# Refining a nanobody against a TraR/DksA zinc finger protein

The target was a TraR/DksA C4-type zinc finger protein from Thaumasiovibrio, possibly a single domain of it: MKIIAARQDALVERIEGEFAHKRQQLEHQLVRECEGTLSPKQFADTEELILLGQHSLNSHTRELALRVERLDAAMCARRIGMYGLCADCEETIPLYDLEIDPAEPRCFECRCKHLHNEMQW

The starting binder was a 125-residue nanobody: QVQLVETGGGLVQAGGSLRLSCAASGRGASRVIMAWFRQAPGTEREFVALIGPAGYALYADSVKGRFVISRDNDKNMAYLQMNSLKSEDTAIYYCGAYPLSSRRSLFGEDGYAYWGQGTQVTVSS

Backbone model:
């Protein structure tokens, strides 16, 4: 019980650290790409950052936005008590998958289905 | 919840300028992407320009360099300065509001939950 909870806390700390760093990088990229006037309250809203980053012509910026979205979703899952559960089927995501990527949203089976559907598309 | 009112349309000669305004009001008006779309007869609404709450702006290729979108968050206003107007710019211009929670494309009308009634822009030769 304590080991499992402590492991989850460490994974979430990794998520929070990467999120802060990647969000800053995404904001920096969007500021460089901006064709309008930014307000003094720049990108206070993470949803705006993710949305605009995903529509950037720059592939690196789009990849940053996708990563920020995945990290944000994992942090949201933690707040509602669902961290570590597959987004598609709600089965437990194996710990070693979370050790590789603490923001992993899917169990192995649902990852395979998701990848297969994208390749046939 | 968000209501939009466009103003500033009219008749202008080619090469001229117009400034469109969009007043947003209601709950959530400060947390939307505001955009201009336009529609000529017999066509679908096409994306023109958008601006987010932070002031990040994007333009359709056909208007880039000629149109400038801006936003005043204190007044919940968006503006479209249209310069070097061409006959191809003749259309009804609509202001749309895109909630930040939407998951649809920013460049298609389907993601915009709220629309104004439109304002006619006519460019004569």
């Amino acid at each position: 019980m304590k080991i499992i909870a402590a492991r989850q806390d460490a994974l979430v700390e990794r998520i929070e650290g990467e999120f802060a760093h990647k969000r800053q990088q995404l904001e920096h990229q969007l500021v460089r790409e901006c064709e309008g006037t930014l307000s003094p309250k720049q990108f206070a809203d993470t949803e705006e950052l993710i949305l605009l980053g995903q529509h950037s012509l720059n592939s690196h910026t789009r990849e940053l936005a996708l990563r920020v979205e995945r990290l944000d979703a994992a942090m949201c899952a933690r707040r509602i008590g669902m961290y570590g559960l597959c987004a598609d089927c709600e089965e437990t995501i194996p710990l070693y998958d979370l050790e590789i990527d603490p923001a992993e949203p899917r169990c192995f089976e649902c990852r395979c289905k998701h990848l297969h559907n994208e390749m046939q598309w | 919840q968000v209501q939009l009112v466009e103003t500033g349309g009219g008749l202008v000669q080619a090469g001229g300028s117009l400034r469109l305004s969009c007043a947003a009001s209601g709950r959530g008006a400060s947390r939307v992407i505001m955009a201009w779309f336009r529609q000529a007869p017999g066509t679908e609404r096409e994306f023109v320009a958008l601006i987010g709450p932070a002031g990040y702006a994007l333009y359709a290729d056909s208007v880039k360099g000629r149109f400038v979108i801006s936003r005043d968050n204190d007044k919940n206003m968006a503006y479209l300065q249209m310069n070097s107007l061409k006959s191809e710019d003749t259309a009804i211009y609509y202001c749309g509001a895109y909630p930040l929670s939407s998951r649809r494309s920013l460049f298609g009308e389907d993601g915009y939950a709220y629309w104004g009634q439109g304002t006619q822009v006519t460019v004569s030769s």

The site was largely helical. It offered the target's hydrophobic Leu30, Cys34, Leu51 and Leu52 alongside Glu47, Glu48 and His55, with Phe43 and Asp45 in a loop. Numbering is sequential along each chain, not by an antibody scheme.

Binding was never measured, and every structure and outcome here was predicted by computer. Each round altered the best binder so far, called the incumbent, and was compared with it.

## Round 1

Pro53Gly, Gly55Tyr and Tyr56Gly changed CDR2, and Ser101Ala changed CDR3. Pro53 had rested on target Glu48, and Tyr56 on target Leu30, Glu33, Cys34, Phe43 and Leu52. Gly55 and Ser101 had only grazed the site.

Predicted binding was greatly reduced, and no reliable pose emerged. Losing the tyrosine's broad hydrophobic contact was a plausible cause, though the other replacements may have contributed.

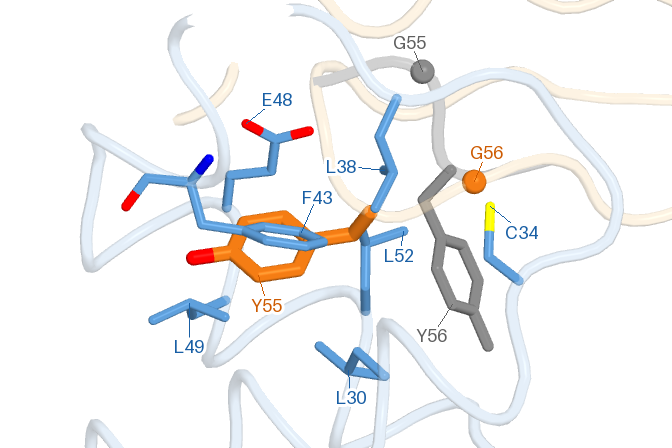
Tyr56Gly and Gly55Tyr, overlaid on the earlier pose near target Leu30, Cys34, Phe43 and Leu52, with old side chains gray, new ones orange and target residues blue. Dashes in these pictures mark polar contacts in a single prediction; the description keeps to bonds found in a majority of the models.

## Round 2

Gly55Ser in CDR2 came with Arg104Tyr, Leu106Met and Phe107Asp in CDR3. Leu106 had lain against target Leu51 and His55, hydrogen-bonding to the histidine through its backbone. Phe107 also met His55, while Gly55 and Arg104 made marginal contact.

The variant was predicted to bind far worse and could not be placed with confidence. Putting aspartate in place of an aromatic ring may have stripped useful packing and added unfavorable charge near an acidic surface.

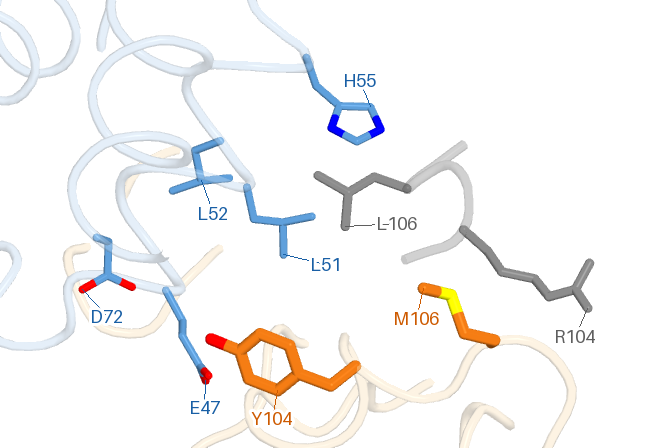
Leu106Met and Arg104Tyr, overlaid on the earlier pose near target Leu51, Leu52 and His55.

## Round 3

Tyr59Trp in CDR2 joined Leu100Gly, Ser101Leu and Leu106Thr in CDR3. Tyr59 had contacted target Glu35, Leu100 target Asp45 and Glu48, and Leu106 target Leu51 and His55. Ser101 had brushed target Glu47.

Predicted affinity decreased sharply, again without a dependable pose. Removing both leucines probably deprived CDR3 of much of its nonpolar contact.

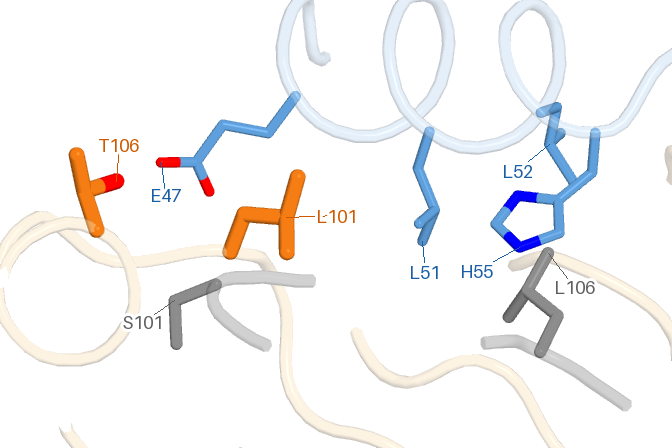
Leu106Thr and Ser101Leu, overlaid on the earlier pose near target Glu47, Leu51 and His55.

## Round 4

The only replacement was Leu58Trp in CDR2, where the leucine had scarcely reached target Glu35.

Predicted binding improved, and this variant became the incumbent. Trp58 settled against target Leu52 and His55, and the pose shifted. Binder Ala54 and Tyr56 left target Phe43, the former gaining target Ala44 and the latter target Val31 and Pro40. Binder Leu100 lost target Asp45. The gain belonged to this one replacement, but could have reflected either the indole's larger surface or the repositioning.

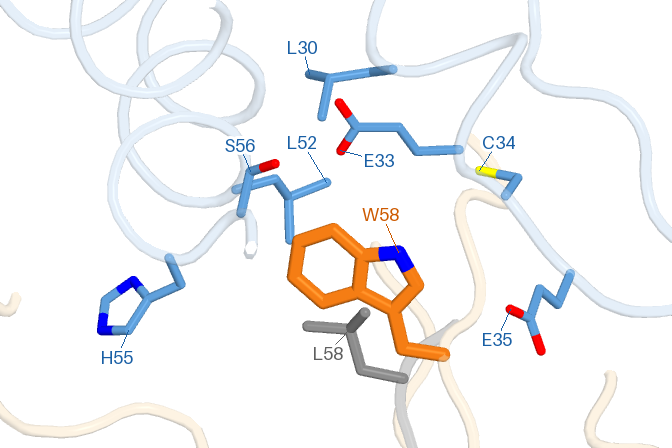
Leu58Trp among target Cys34, Glu35, Leu52 and His55.

## Round 5

Gly55Arg and Tyr56Gly were combined with Ser101Gly. Tyr56 now sat among target Leu30, Val31, Cys34, Pro40, Leu49 and Leu52. Gly55 lay lightly against target Leu38 and Glu48, and Ser101 formed a backbone hydrogen bond to target Glu47.

In the prediction, the variant scored far below the incumbent and had no trustworthy pose. As in round 1, the tyrosine ring had vanished while its neighbor grew, so lost packing and crowding were both possible explanations.

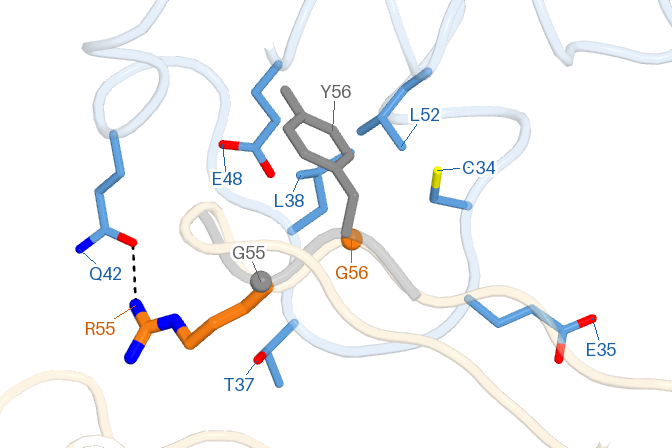
Tyr56Gly and Gly55Arg beside target Cys34, Leu38, Glu48 and Leu52.

## Round 6

Arg31Lys altered a CDR1 residue that had formed salt bridges with target Asp45 and Glu47.

Predicted binding was essentially unchanged, and the incumbent stayed. Lys31 only skimmed Asp45. Binder Leu106 gained contact with target Leu51, while a few others lapsed, including binder Lys64 with target Glu35. The salt bridges apparently added little, perhaps because water competes well for exposed charges.

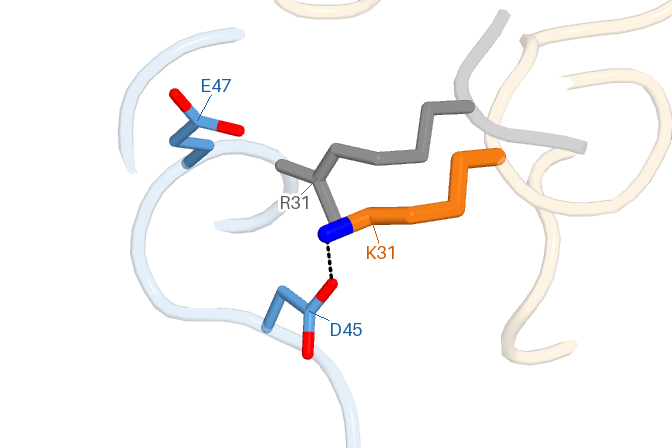
Arg31Lys beside target Asp45 and Glu47.

## Round 7

Gly52Ala and Pro53Val in CDR2 accompanied Gly108Ser in CDR3. Gly52 had hardly touched target Glu48, Pro53 had leaned on it, and Gly108 had made no lasting contact.

Predicted affinity increased, and all three were carried forward. Ala52 fitted against target Glu48 and Leu52. Val53 kept its predecessor's contact and added a backbone hydrogen bond to Glu48, while Ser108 stayed off the target. Binder Tyr56 gained target Leu38 and binder Tyr59 formed a backbone hydrogen bond to target Glu35, although Trp58 left target His55.

Alanine's methyl group probably filled a small gap, and valine has the backbone NH that proline lacks. Neither was tested alone.

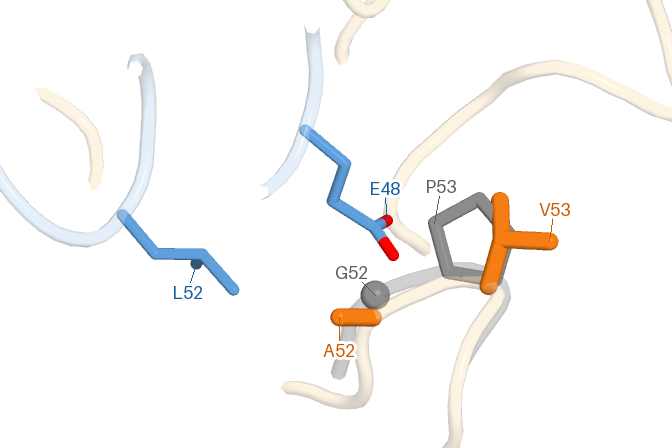
Pro53Val and Gly52Ala beside target Glu48 and Leu52.

## Round 8

Trp58Ile was made with the CDR3 replacements Ser102Asn, Arg104Gly and Ser105Asn. Trp58 had covered target Cys34 and Leu52, and Arg104 had a backbone hydrogen bond to target His55. Ser102 and Ser105 had grazed target Leu51 and His55, respectively.

This set was expected to enhance affinity and became the incumbent. Yet Ile58 made no persistent contact, and the three new CDR3 residues touched only lightly. Elsewhere, binder Ala54 and Tyr56 regained target Phe43 while giving up target Ala44, Val31 and Leu49 between them, and binder Leu100 regained target Asp45. The benefit may have come from this reseating, as the new side chains' own contacts did not explain it.

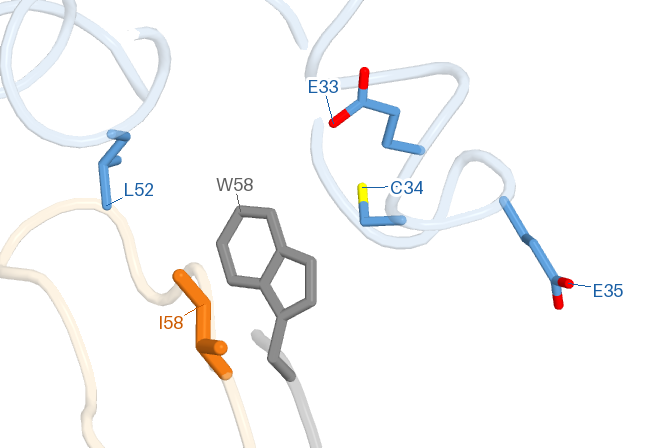
Trp58Ile near target Glu33, Cys34, Glu35 and Leu52.

## Round 9

Ser30Asn, Ala52Gly and Phe107Tyr changed one residue in each CDR. Ser30 had stood clear of the target, Ala52 had met target Glu48 and Leu52, and Phe107 had rested on target His55.

The variant was predicted to bind worse. Asn30 remained out of contact, and Tyr107 added a hydrogen bond to the His55 backbone. Gly52, however, barely reached Glu48, and binder Tyr56 lost target Leu38. Weaker CDR2 packing may have outweighed the new bond and a salt bridge gained between binder Lys64 and target Glu35.

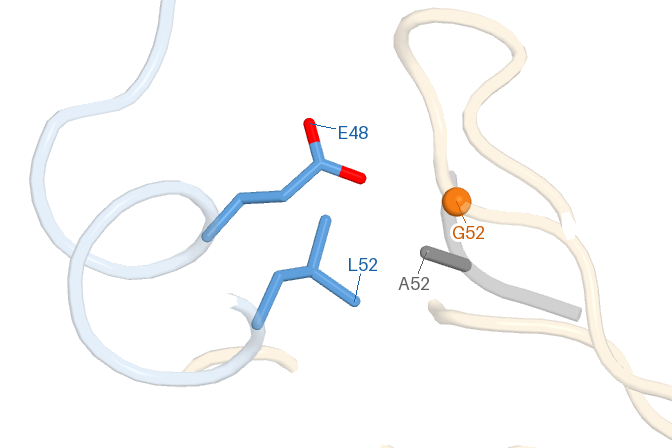
Ala52Gly beside target Glu48 and Leu52.

## Round 10

Ala52Gly was combined with Gly28Thr in CDR1 and Ile58Leu. Of the old residues, only Ala52 had steadily touched the target, at Glu48 and Leu52.

Predicted binding was reduced. Thr28 stayed away, Leu58 brushed target Glu33, and Gly52 again lost the alanine's packing. New contacts from binder Ala57 and Tyr59 to target Glu35 did not compensate. Two declines sharing Ala52Gly strengthened the case for the methyl group without isolating it.

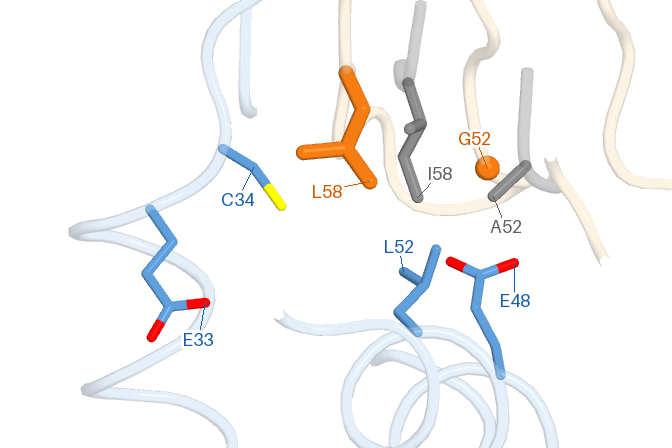
Ala52Gly and Ile58Leu near target Glu33, Cys34, Glu48 and Leu52.

## Round 11

The replacements were Ile33Asn in CDR1, Tyr56Val and Asn105His. Tyr56 had spanned target Leu30, Cys34, Leu38, Phe43 and Leu52. Ile33 had lightly touched target Glu48 and Leu51, and Asn105 target His55.

Predicted affinity fell steeply, and no convincing pose was found. Valine is hydrophobic, but was probably too short to span the tyrosine's pocket.

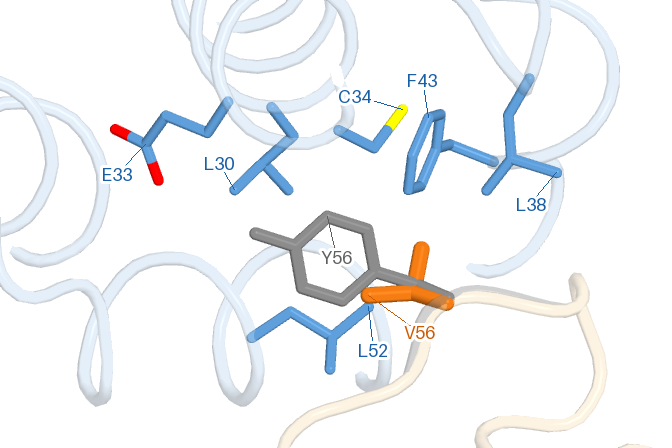
Tyr56Val, overlaid on the earlier pose among target Leu30, Cys34, Leu38, Phe43 and Leu52.

## Round 12

Ala52Ser and Tyr56Leu came with Leu100Ile and Ser101Ala. Ala52 had contacted target Glu48 and Leu52, Tyr56 had filled its hydrophobic pocket, and Leu100 had lain on target Asp45 and Glu48. Ser101 had skimmed target Glu47.

The modelled complex scored below the incumbent. Leu56 reached target Val31, Cys34, Leu38 and Leu52, but missed Leu30 and Phe43. Ser52 kept only target Glu48, Ile100 traded target Asp45 for Glu47, and Ala101 remained peripheral. Binder Ala57 and Ile58 gained contacts with target Glu35 and Cys34, respectively. Leucine seemed a partial stand-in for tyrosine, since this variant held a pose where those with glycine or valine had not.

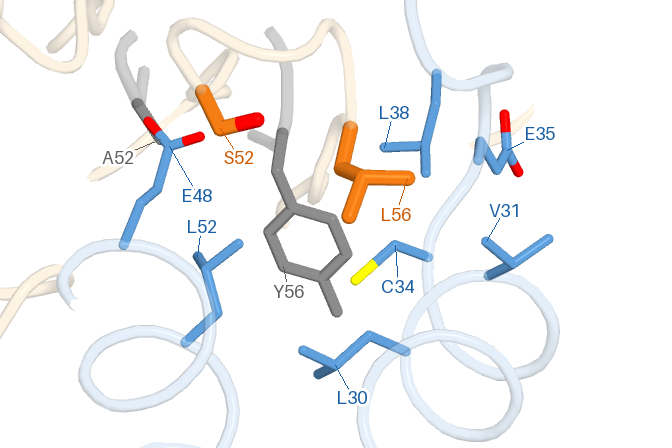
Tyr56Leu and Ala52Ser near target Leu30, Cys34, Leu38, Glu48 and Leu52.

## Round 13

Leu100Ile, Arg103Leu and Leu106Pro all fell in CDR3. Leu100 had contacted target Asp45 and Glu48, and Arg103 had formed a salt bridge with target Glu69. Leu106 had held target Leu51 and His55.

These replacements were expected to reduce affinity severely, and the binder's placement became uncertain. Ile100 had been compatible with a pose in round 12, so suspicion fell on the other two. Leu103 removed a charge pair, while Pro106 could have distorted the loop and disrupted its backbone hydrogen bond to His55.

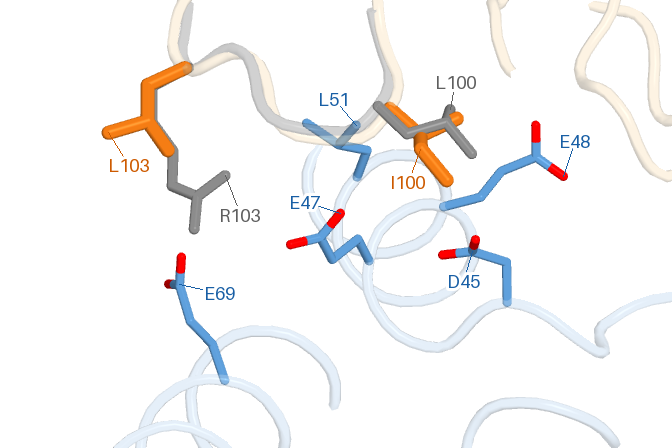
Leu100Ile and Arg103Leu, overlaid on the earlier pose near target Asp45, Glu48 and Glu69.

## Round 14

Gly55Ala joined Tyr98Arg and Phe107His in CDR3. Gly55 had grazed target Leu38, while the rings of Tyr98 and Phe107 had lain on target Leu51 and His55, respectively.

Predicted binding was much reduced. Ala55 still grazed Leu38, but Arg98 scarcely met Leu51 and His107 had no stable contact. Binder Gly104 gained a backbone hydrogen bond to target His55. The more polar side chains probably covered this helix face poorly.

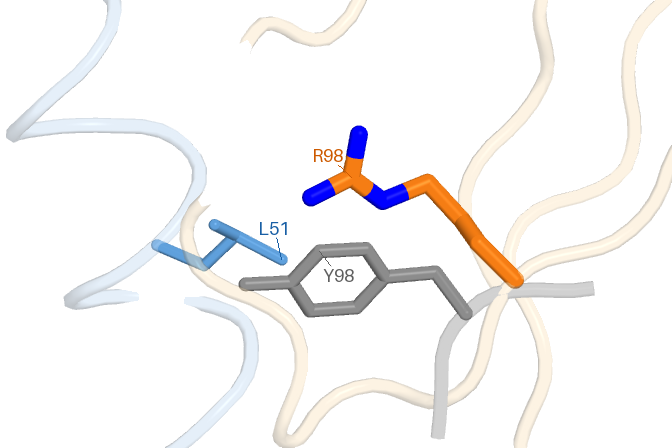
Tyr98Arg beside target Leu51.

## Round 15

Val53Thr and Ala54Leu were combined with Tyr98Phe. Val53 and Ala54 had both formed backbone hydrogen bonds to target Glu48, with Val53 also packing against it and Ala54 against target Phe43. Tyr98 had contacted target Leu51.

The variant was predicted to bind far worse. Thr53 added a hydrogen bond to Glu48, and Phe98 retained Leu51. Leu54 touched target Gln42, Phe43 and Glu48 but lost the backbone hydrogen bond, and binder Tyr56 lost Phe43. Leucine may have crowded a snug turn, though the contacts did not fully explain so large a drop.

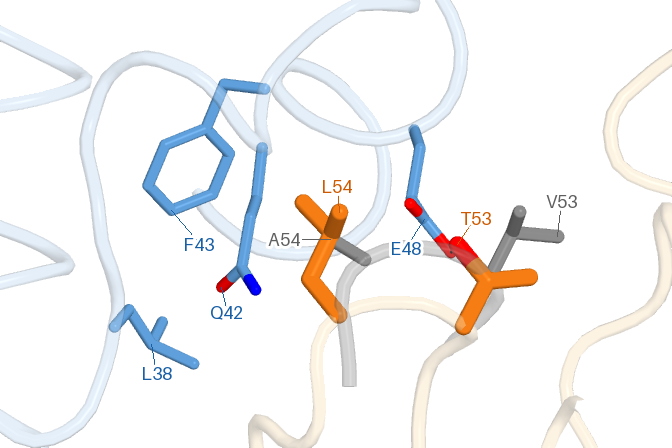
Ala54Leu and Val53Thr near target Leu38, Gln42, Phe43 and Glu48.

## What this target wants from a binder

The best design was the incumbent from round 8: QVQLVETGGGLVQAGGSLRLSCAASGRGASRVIMAWFRQAPGTEREFVALIAVAGYAIYADSVKGRFVISRDNDKNMAYLQMNSLKSEDTAIYYCGAYPLSNRGNLFSEDGYAYWGQGTQVTVSS

It differed from the start by Gly52Ala, Pro53Val, Leu58Ile, Ser102Asn, Arg104Gly, Ser105Asn and Gly108Ser. It was predicted to bind far better, with moderate confidence in its interface.

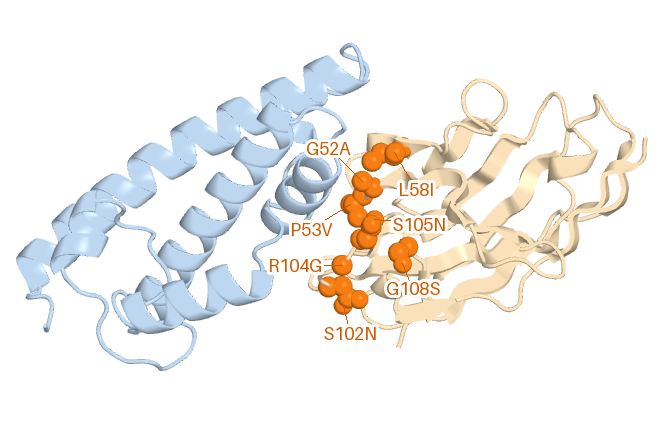
The final complex, with the target pale blue, the binder pale orange and side chains that differ from the start shown as orange spheres.

In CDR2, the predictions favored a large aromatic residue, Tyr56, against target Leu30, Cys34, Leu38, Phe43 and Leu52. They also favored the compact run of Ala52, Val53 and Ala54, with the latter two hydrogen-bonding to target Glu48 through the backbone. Binder position 55 stayed glycine, and position 58 did not need to touch the target.

In CDR3, they favored aromatic or hydrophobic side chains: Tyr98, Leu106 and Phe107 over target Leu51 and His55, and Leu100 against target Asp45 and Glu48. Binder Arg103 paired with target Glu69, while binder Arg31 could become lysine at no evident cost.

The changes to avoid, by these predictions, were shrinking binder Tyr56, losing the methyl of Ala52, enlarging Ala54, and putting charged or polar residues, glycine or proline at the hydrophobic CDR3 positions. Most were tested only in combination, so each remains an inference. Across those combinations, extra hydrogen bonds did not make up for disturbed packing.